Shaping a nanobody against glycine cleavage system H protein

An aspartate sits at the start of the last helix of glycine cleavage system H protein, an acidic side chain at the head of a stretch rich in alanine. That helix is where our starting nanobody is modelled to dock.

The target sequence: MALIKYTEDHEYISVEDGVGTIGITDYAQGKLGDVTFVELPKIGEKVKQGQPIAVVESVKAASDIYSPVSGEVVEINEILNDKPELINQEPEAGAWIYKLTLSDVAELDKLMDQDAYLAYASAEG

The starting nanobody: QVQLVESGGGLVQAGGSLRLSCAASESISSFTAMGWFRQAPGPEREFVATILLSDGSTYYRNSVKGRFTISRDNAKNTVYLQMNNMKPEDTAVYYCAAFEYSEDNPRKLDVYWGQGTQVTVSS

Backbone model:
Amino acid sequence: MALIKYTEDHEYISVEDGVGTIGITDYAQGKLGDVTFVELPKIGEKVKQGQPIAVVESVKAASDIYSPVSGEVVEINEILNDKPELINQEPEAGAWIYKLTLSDVAELDKLMDQDAYLAYASAEG
Amino acid sequence: QVQLVESGGGLVQAGGSLRLSCAASESISSFTAMGWFRQAPGPEREFVATILLSDGSTYYRNSVKGRFTISRDNAKNTVYLQMNNMKPEDTAVYYCAAFEYSEDNPRKLDVYWGQGTQVTVSS
Repeated sequence: MALIKYTEDHEYISVEDGVGTIGITDYAQGKLGDVTFVELPKIGEKVKQGQPIAVVESVKAASDIYSPVSGEVVEINEILNDKPELINQEPEAGAWIYKLTLSDVAELDKLMDQDAYLAYASAEG
Repeated sequence: QVQLVESGGGLVQAGGSLRLSCAASESISSFTAMGWFRQAPGPEREFVATILLSDGSTYYRNSVKGRFTISRDNAKNTVYLQMNNMKPEDTAVYYCAAFEYSEDNPRKLDVYWGQGTQVTVSS
């Protein structure tokens, strides 16, 4: 089973076998509105926890996507180049944004699990 | 009807400490989580801390980690926020919240709010 964690910035990370799959939550896509463009990271890019690594643009705004953990990008979801609206349709499934290998597994310990994130997101509105 | 009553707010000097309490009208073990949120002058109510009542796991806003501690006392149906090394930016109305899963939407929590208690940190 995958370990799923969440950030205050509405990213999720699903970790399986030392590889994290990252995207934005259903709550986040709803706040953004219709997504028109996704700026993907590059395979091989190294990132530290909390650094911006991708951008999601909607009709309302552009939002930075921050990495939940430190690691190296190993896969990007190139479907989002052609179909950015998949972020609105399947944010926590087919519209994952990138995958990375984790360089510091302990960084997961301070991220929210699902119950904590749902409490956080429900309190916003 | 769930009722939450906060207490312990007040005026404190920077570097000082304050302990907030949130007493629930029913057993806190029946909730999924309880937490503290705050609203300073400005547009947003912000997350401070959450405790999961199943296993006691705690989560904090980054700016309060190491200074604030959320805890619970099941026998008293009370959740606490111990605030140490307080800073002027901690000045806000602090709200207690309790969360339980919605019957209508299993991916959403129903939220019950307290009345809020003012915390003011003077420099």

Every structure and binding effect here is computed, not measured. Residues are numbered sequentially along each chain, without an antibody scheme. Swaps are always in the binder, and each mutant is built on the running best and compared with it.

Is A33G/F99L likely to gain or lose affinity? Likely to lose a great deal. The binder's A33, in CDR1, grazes target A119, while F99, in CDR3, lies against target A119 and A123. Both swaps remove bulk, which may leave these small alanines uncovered, but the mutant yields no reliable complex to check. The starting design stays.

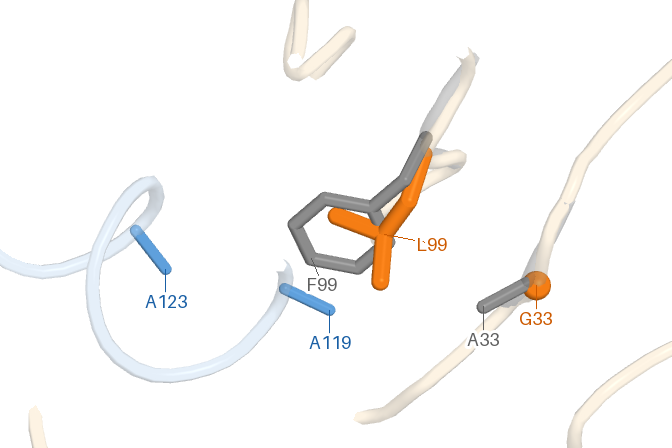
F99L and A33G overlaid on the earlier pose near target A119 and A123, with old side chains gray, new ones orange and target residues blue. Here and below, any dashes link polar atoms that lie close in one sampled model; the discussion ignores those that don't recur across predictions.

Is the nanobody a worse binder after L52K/F99Y? Yes, it is predicted to bind far worse, with no clear placement. The binder's L52, in CDR2, rests on target D115 and A116. Lysine might seem a match for that aspartate, but both swaps bring polar groups into snug contacts, where shedding water could be costly.

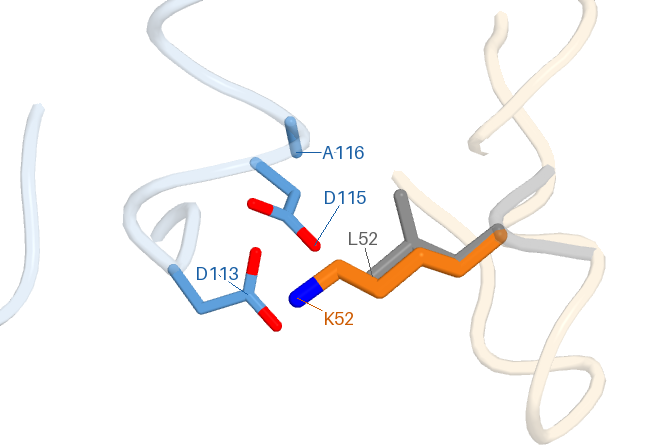
L52K overlaid on the earlier pose beside target D113, D115 and A116.

Is binding preserved, improved or reduced following Y101L/V111E? Sharply reduced, in the prediction. In CDR3, Y101 hydrogen-bonds to target D115 and touches target L118, while V111 meets target S122. Leucine cannot make that bond, and glutamate puts a charge where a nonpolar group sat. With no dependable structure, either could be responsible.

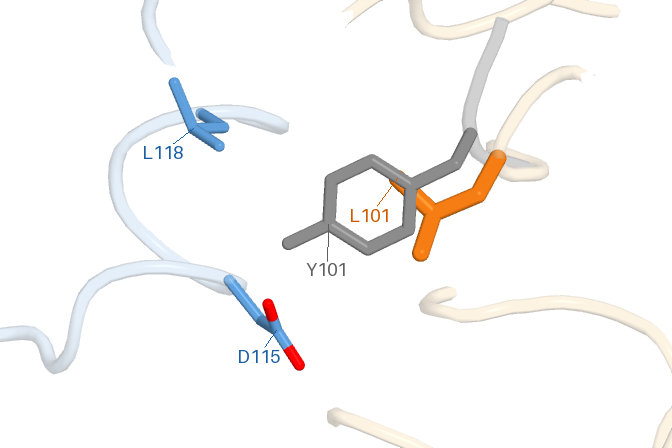
Y101L overlaid on the earlier pose beside target D115 and L118.

What would you expect T32N/Y59H to do to binding strength? It is expected to weaken it greatly, leaving the docking uncertain. The binder's T32, in CDR1, touches target D115. Its Y59, in CDR2, covers target L111, M112 and A116 and hydrogen-bonds to target D113. The smaller histidine may be unable to span that patch.

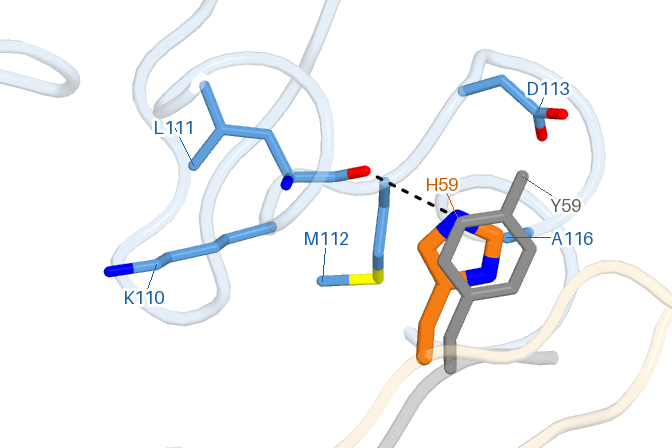
Y59H among target L111, M112, D113 and A116.

Should S54Y/D104S gain or lose affinity? It is predicted to gain. Neither S54 in CDR2 nor D104 in CDR3 has a lasting contact, but the new Y54 reaches target D115, leaning on it and forming a hydrogen bond. S104 stays uninvolved, and the binder's Y101 lets go of target L118. The tyrosine is the visible change, though removing a negative charge could also help against an acidic target. Both swaps enter the running best.

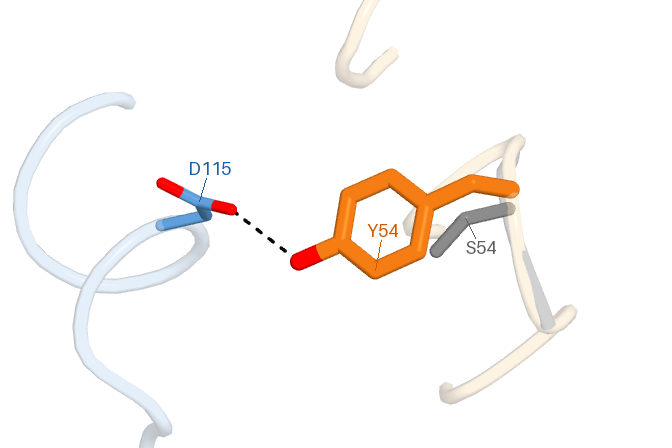
S54Y beside target D115.

Does L52V/Y101I/K108L make a worse binder than the running best? No, it is predicted to bind better. V52 keeps the leucine's contacts with target D115 and A116. In CDR3, L108 settles against target S122, which the lysine only brushed, and the binder's F99 now reaches that serine too.

There are apparent costs: I101 and the binder's Y54 both lose hold of target D115, and the binder's D55 ends up near the like-charged target D113. Closer packing further along the helix may outweigh the lost hydrogen bonds. All three swaps carry forward.

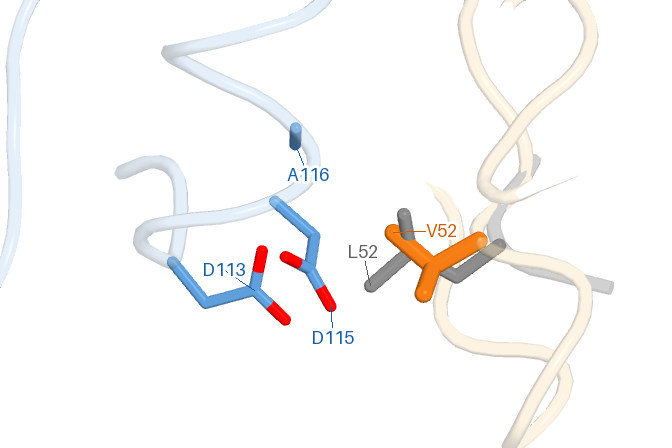
L52V beside target D113, D115 and A116.

Does S57A/L109A preserve, improve or reduce binding? Predicted binding is heavily reduced, and no convincing complex emerges. S57, in CDR2, only skims target D113. L109, in CDR3, sits on target L118 and A119 and has a backbone hydrogen bond to target S122. Cutting away that leucine's nonpolar surface seems the likelier cause.

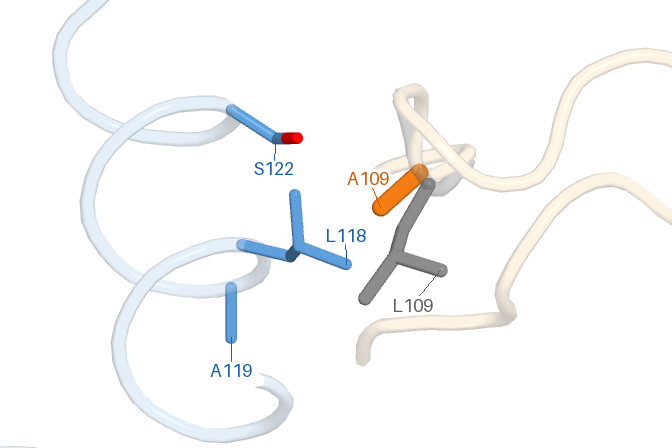
L109A beside target L118, A119 and S122.

What, if anything, should V52S/F99Y do to binding? The prediction is a severe weakening, without a settled pose. The binder's V52 contacts target D115 and A116, and its F99 covers target A119, S122 and A123. Each swap brings a hydroxyl into a nonpolar contact, perhaps with no partner to bond to.

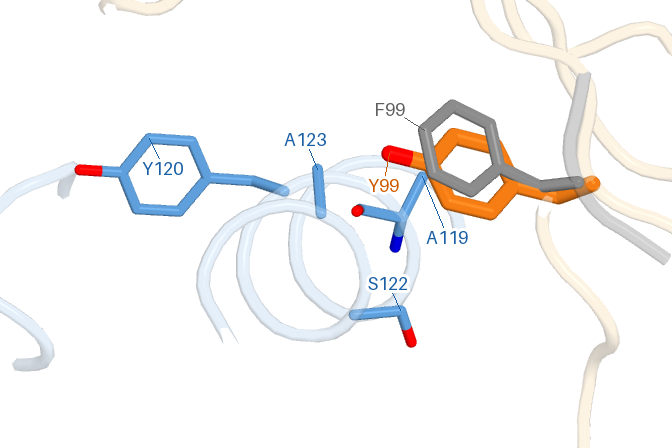
F99Y overlaid on the earlier pose near target A119, Y120, S122 and A123.

Is affinity likely to rise or fall with Y59T/L109E? Likely to fall steeply. Threonine lacks the ring that the binder's Y59 spreads over target L111, M112, D113 and A116, and glutamate brings charge to the nonpolar target L118 and A119. Both are plausible causes, though the mutant cannot be placed reliably.

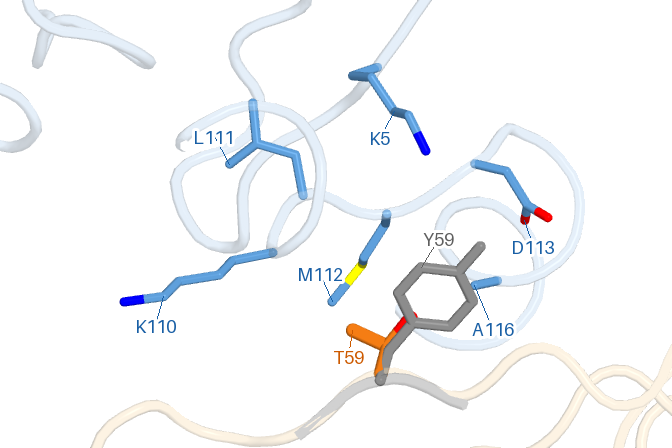
Y59T overlaid on the earlier pose near target L111, M112, D113 and A116.

Is the binder worse after V52L/N105D/L109F? Yes, it is modelled to bind much worse. L52 keeps the valine's contacts, and D105 in CDR3, like the asparagine before it, has no stable ones. F109 still covers target L118 and A119 but lacks the backbone hydrogen bond to target S122.

Elsewhere, the binder's F99 slips off that serine, and its R107, in CDR3, loses a salt bridge with target D26. Meanwhile its Y54 regains target D115 and its D55 moves away from target D113. This suggests a shift toward CDR2 at CDR3's expense, which cannot be pinned on one swap.

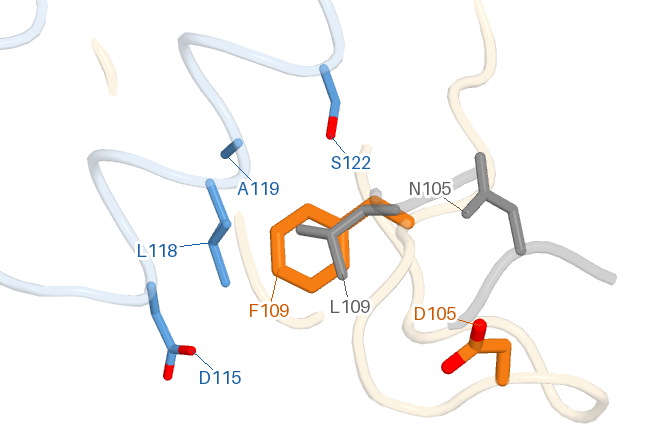
L109F and N105D with target D115, L118, A119 and S122.

Following R107D/L109I, is binding preserved, improved or reduced? Greatly reduced, by the computation, with no trustworthy docking. Aspartate would turn the binder's salt bridge with target D26 into a repulsion. Isoleucine stays nonpolar but branches nearer the backbone, so it may fit target L118 and A119 less well.

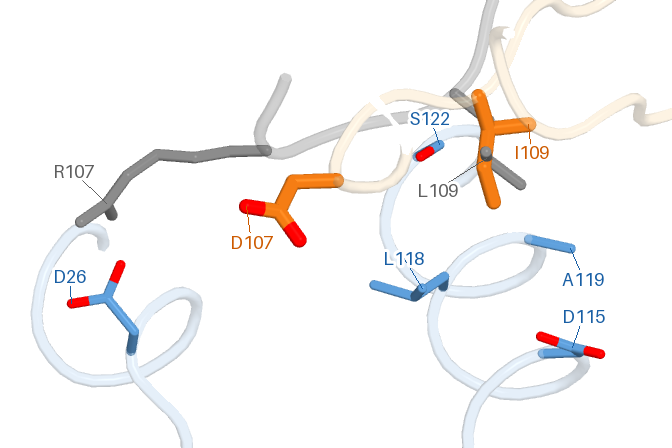
L109I and R107D with target D26, L118, A119 and S122.

What would you expect from Y59H/F99Y/R107Y? Much weaker predicted binding. The mutant shrinks the ring over target L111 and M112, adds a hydroxyl near target A119 and A123, and removes the charge that pairs with target D26. No clear bound structure forms, and the effects cannot be separated.

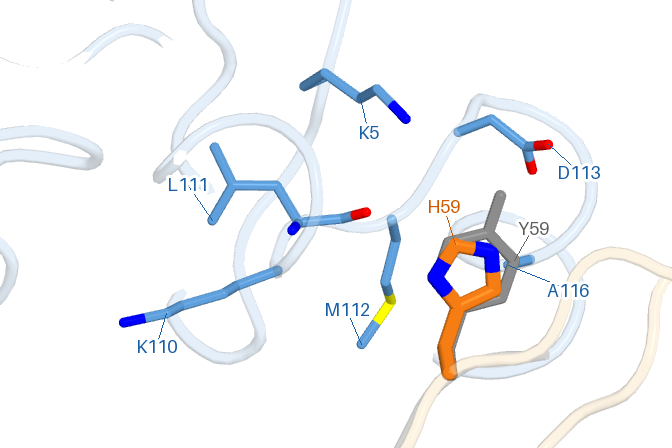
Y59H with target K110, L111, M112, D113 and A116.

Will T32E/R107S more likely gain or lose affinity? It is predicted to lose a lot, and its position on the target is unresolved. Glutamate would set a negative charge beside target D115, while serine gives up the salt bridge to target D26. Both changes seem ill suited to an acidic surface.

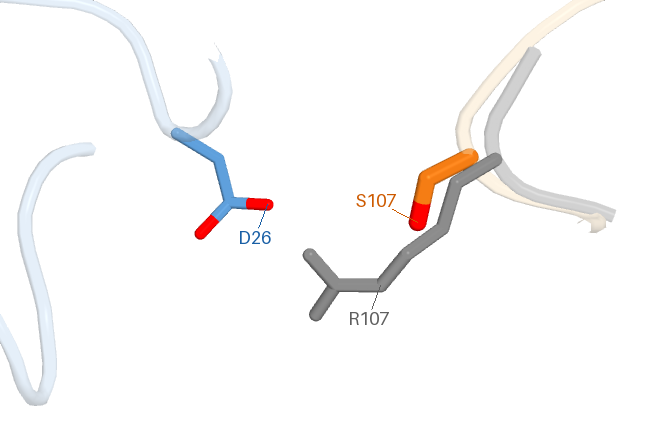
R107S beside target D26.

Is T32V/L109F a worse binder than the running best? No, it is computed to bind better. V32 trades threonine's hydroxyl for a methyl and stays against target D115. F109 keeps the contacts with target L118 and A119, extends to target D115 and retains the backbone hydrogen bond to target S122. The binder's L108 also picks up target Y27.

L109F appeared earlier in a mutant that fared far worse, so the accompanying swaps evidently matter. This pair joins the running best.

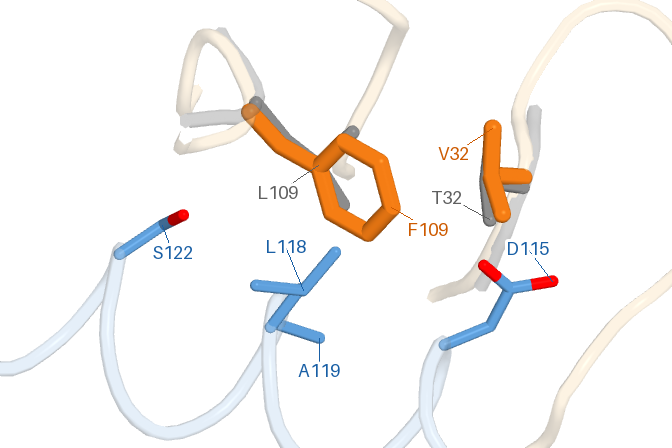
L109F and T32V with target D115, L118, A119 and S122.

Is binding preserved, improved or reduced by F99W/R107V? Strongly reduced, according to the prediction, which finds no firm pose. Tryptophan may be too large for the space over target A119, S122 and A123, and valine cannot replace arginine's salt bridge with target D26.

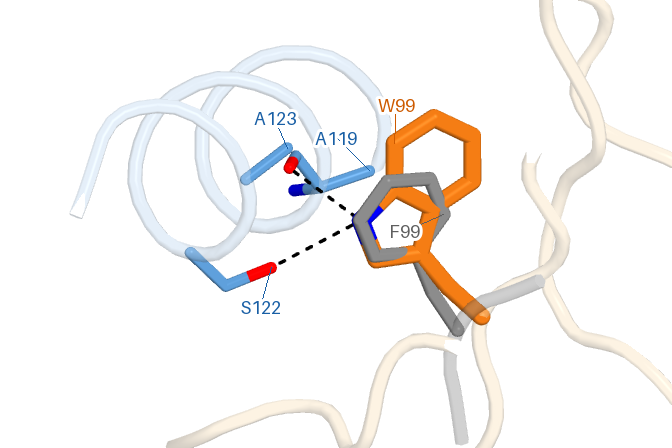
F99W beside target A119, S122 and A123.

How would you expect Y59F/L108I/F109W to change binding strength? It is expected to weaken it substantially. F59 still covers target L111, M112 and A116, but without the hydroxyl it loses the hydrogen bond to target D113. I108 holds target Y27 and S122 but drops target A121, while W109 keeps the phenylalanine's contacts.

The binder's V32 also leaves target D115, and its framework F47 leaves target E8 and M112. Small losses may be adding up across the interface.

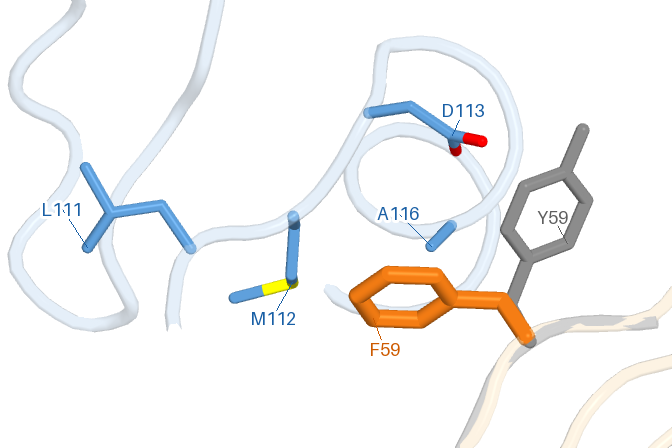
Y59F near target L111, M112, D113 and A116, with the old binder overlaid on the new pose.

Is F99H/F109L likely to gain or lose affinity? Likely to lose heavily, with no credible complex to inspect. Leucine served at binder position 109 in earlier designs, so suspicion falls more on histidine, a smaller, polar ring facing target A119 and A123. Giving up the reach of F109 to target D115 could contribute.

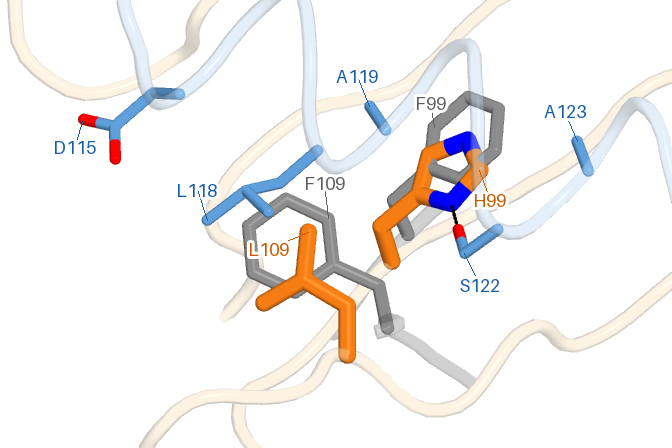
F109L and F99H with target D115, L118, A119, S122 and A123.

Does the nanobody bind worse after L108F/F109H? Yes, far worse in the prediction, and its docking is again unclear. Phenylalanine may crowd the spot that leucine fills among target Y27, A121 and S122, while histidine offers a more polar face to target L118 and A119.

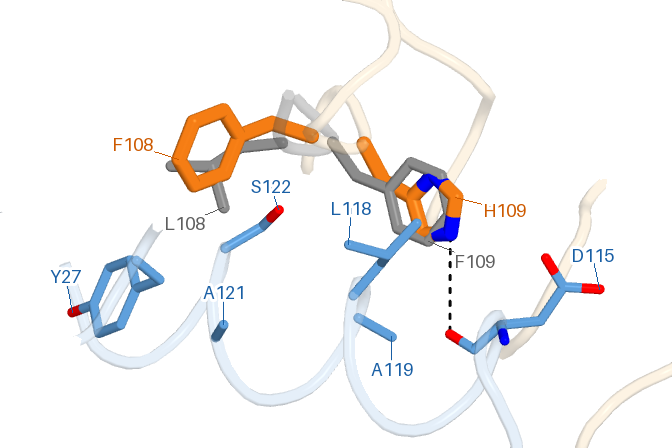
F109H and L108F with target Y27, L118, A119, A121 and S122.

The best design overall is therefore the T32V/L109F mutant, which carries T32V/L52V/S54Y/Y101I/D104S/K108L/L109F relative to the start. It is predicted to bind far better than the starting nanobody, and its interface is modelled with confidence.

Its sequence: QVQLVESGGGLVQAGGSLRLSCAASESISSFVAMGWFRQAPGPEREFVATIVLYDGSTYYRNSVKGRFTISRDNAKNTVYLQMNNMKPEDTAVYYCAAFEISESNPRLFDVYWGQGTQVTVSS

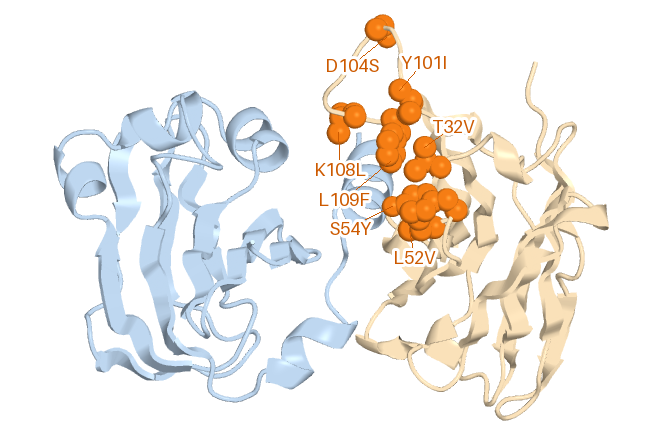
The final complex, with the target pale blue, the binder pale orange and side chains that differ from the start as orange spheres.

For this target, the predictions favor close nonpolar cover along the last helix. In CDR3, that means phenylalanine at 99 over target A119, S122 and A123, leucine at 108 between target Y27 and the helix, and phenylalanine or leucine at 109 over target L118 and A119. Valines at binder positions 32, 52 and 111 fill in around them, and the framework's F37, F47 and W113 add aromatic contacts. The favored polar links run from the binder's Y59 to target D113, from its R107 to target D26, and from position 109 to target S122 through a backbone hydrogen bond. Hydrogen bonds to target D115 appear dispensable.

The predictions disfavor mutants that replace the binder's Y59, F99 or R107, put a small or polar side chain at 109, make 52 polar, or point acidic groups at the target's aspartates. Because every mutant combines swaps, these preferences are inferred from recurring patterns, with no swap tested alone.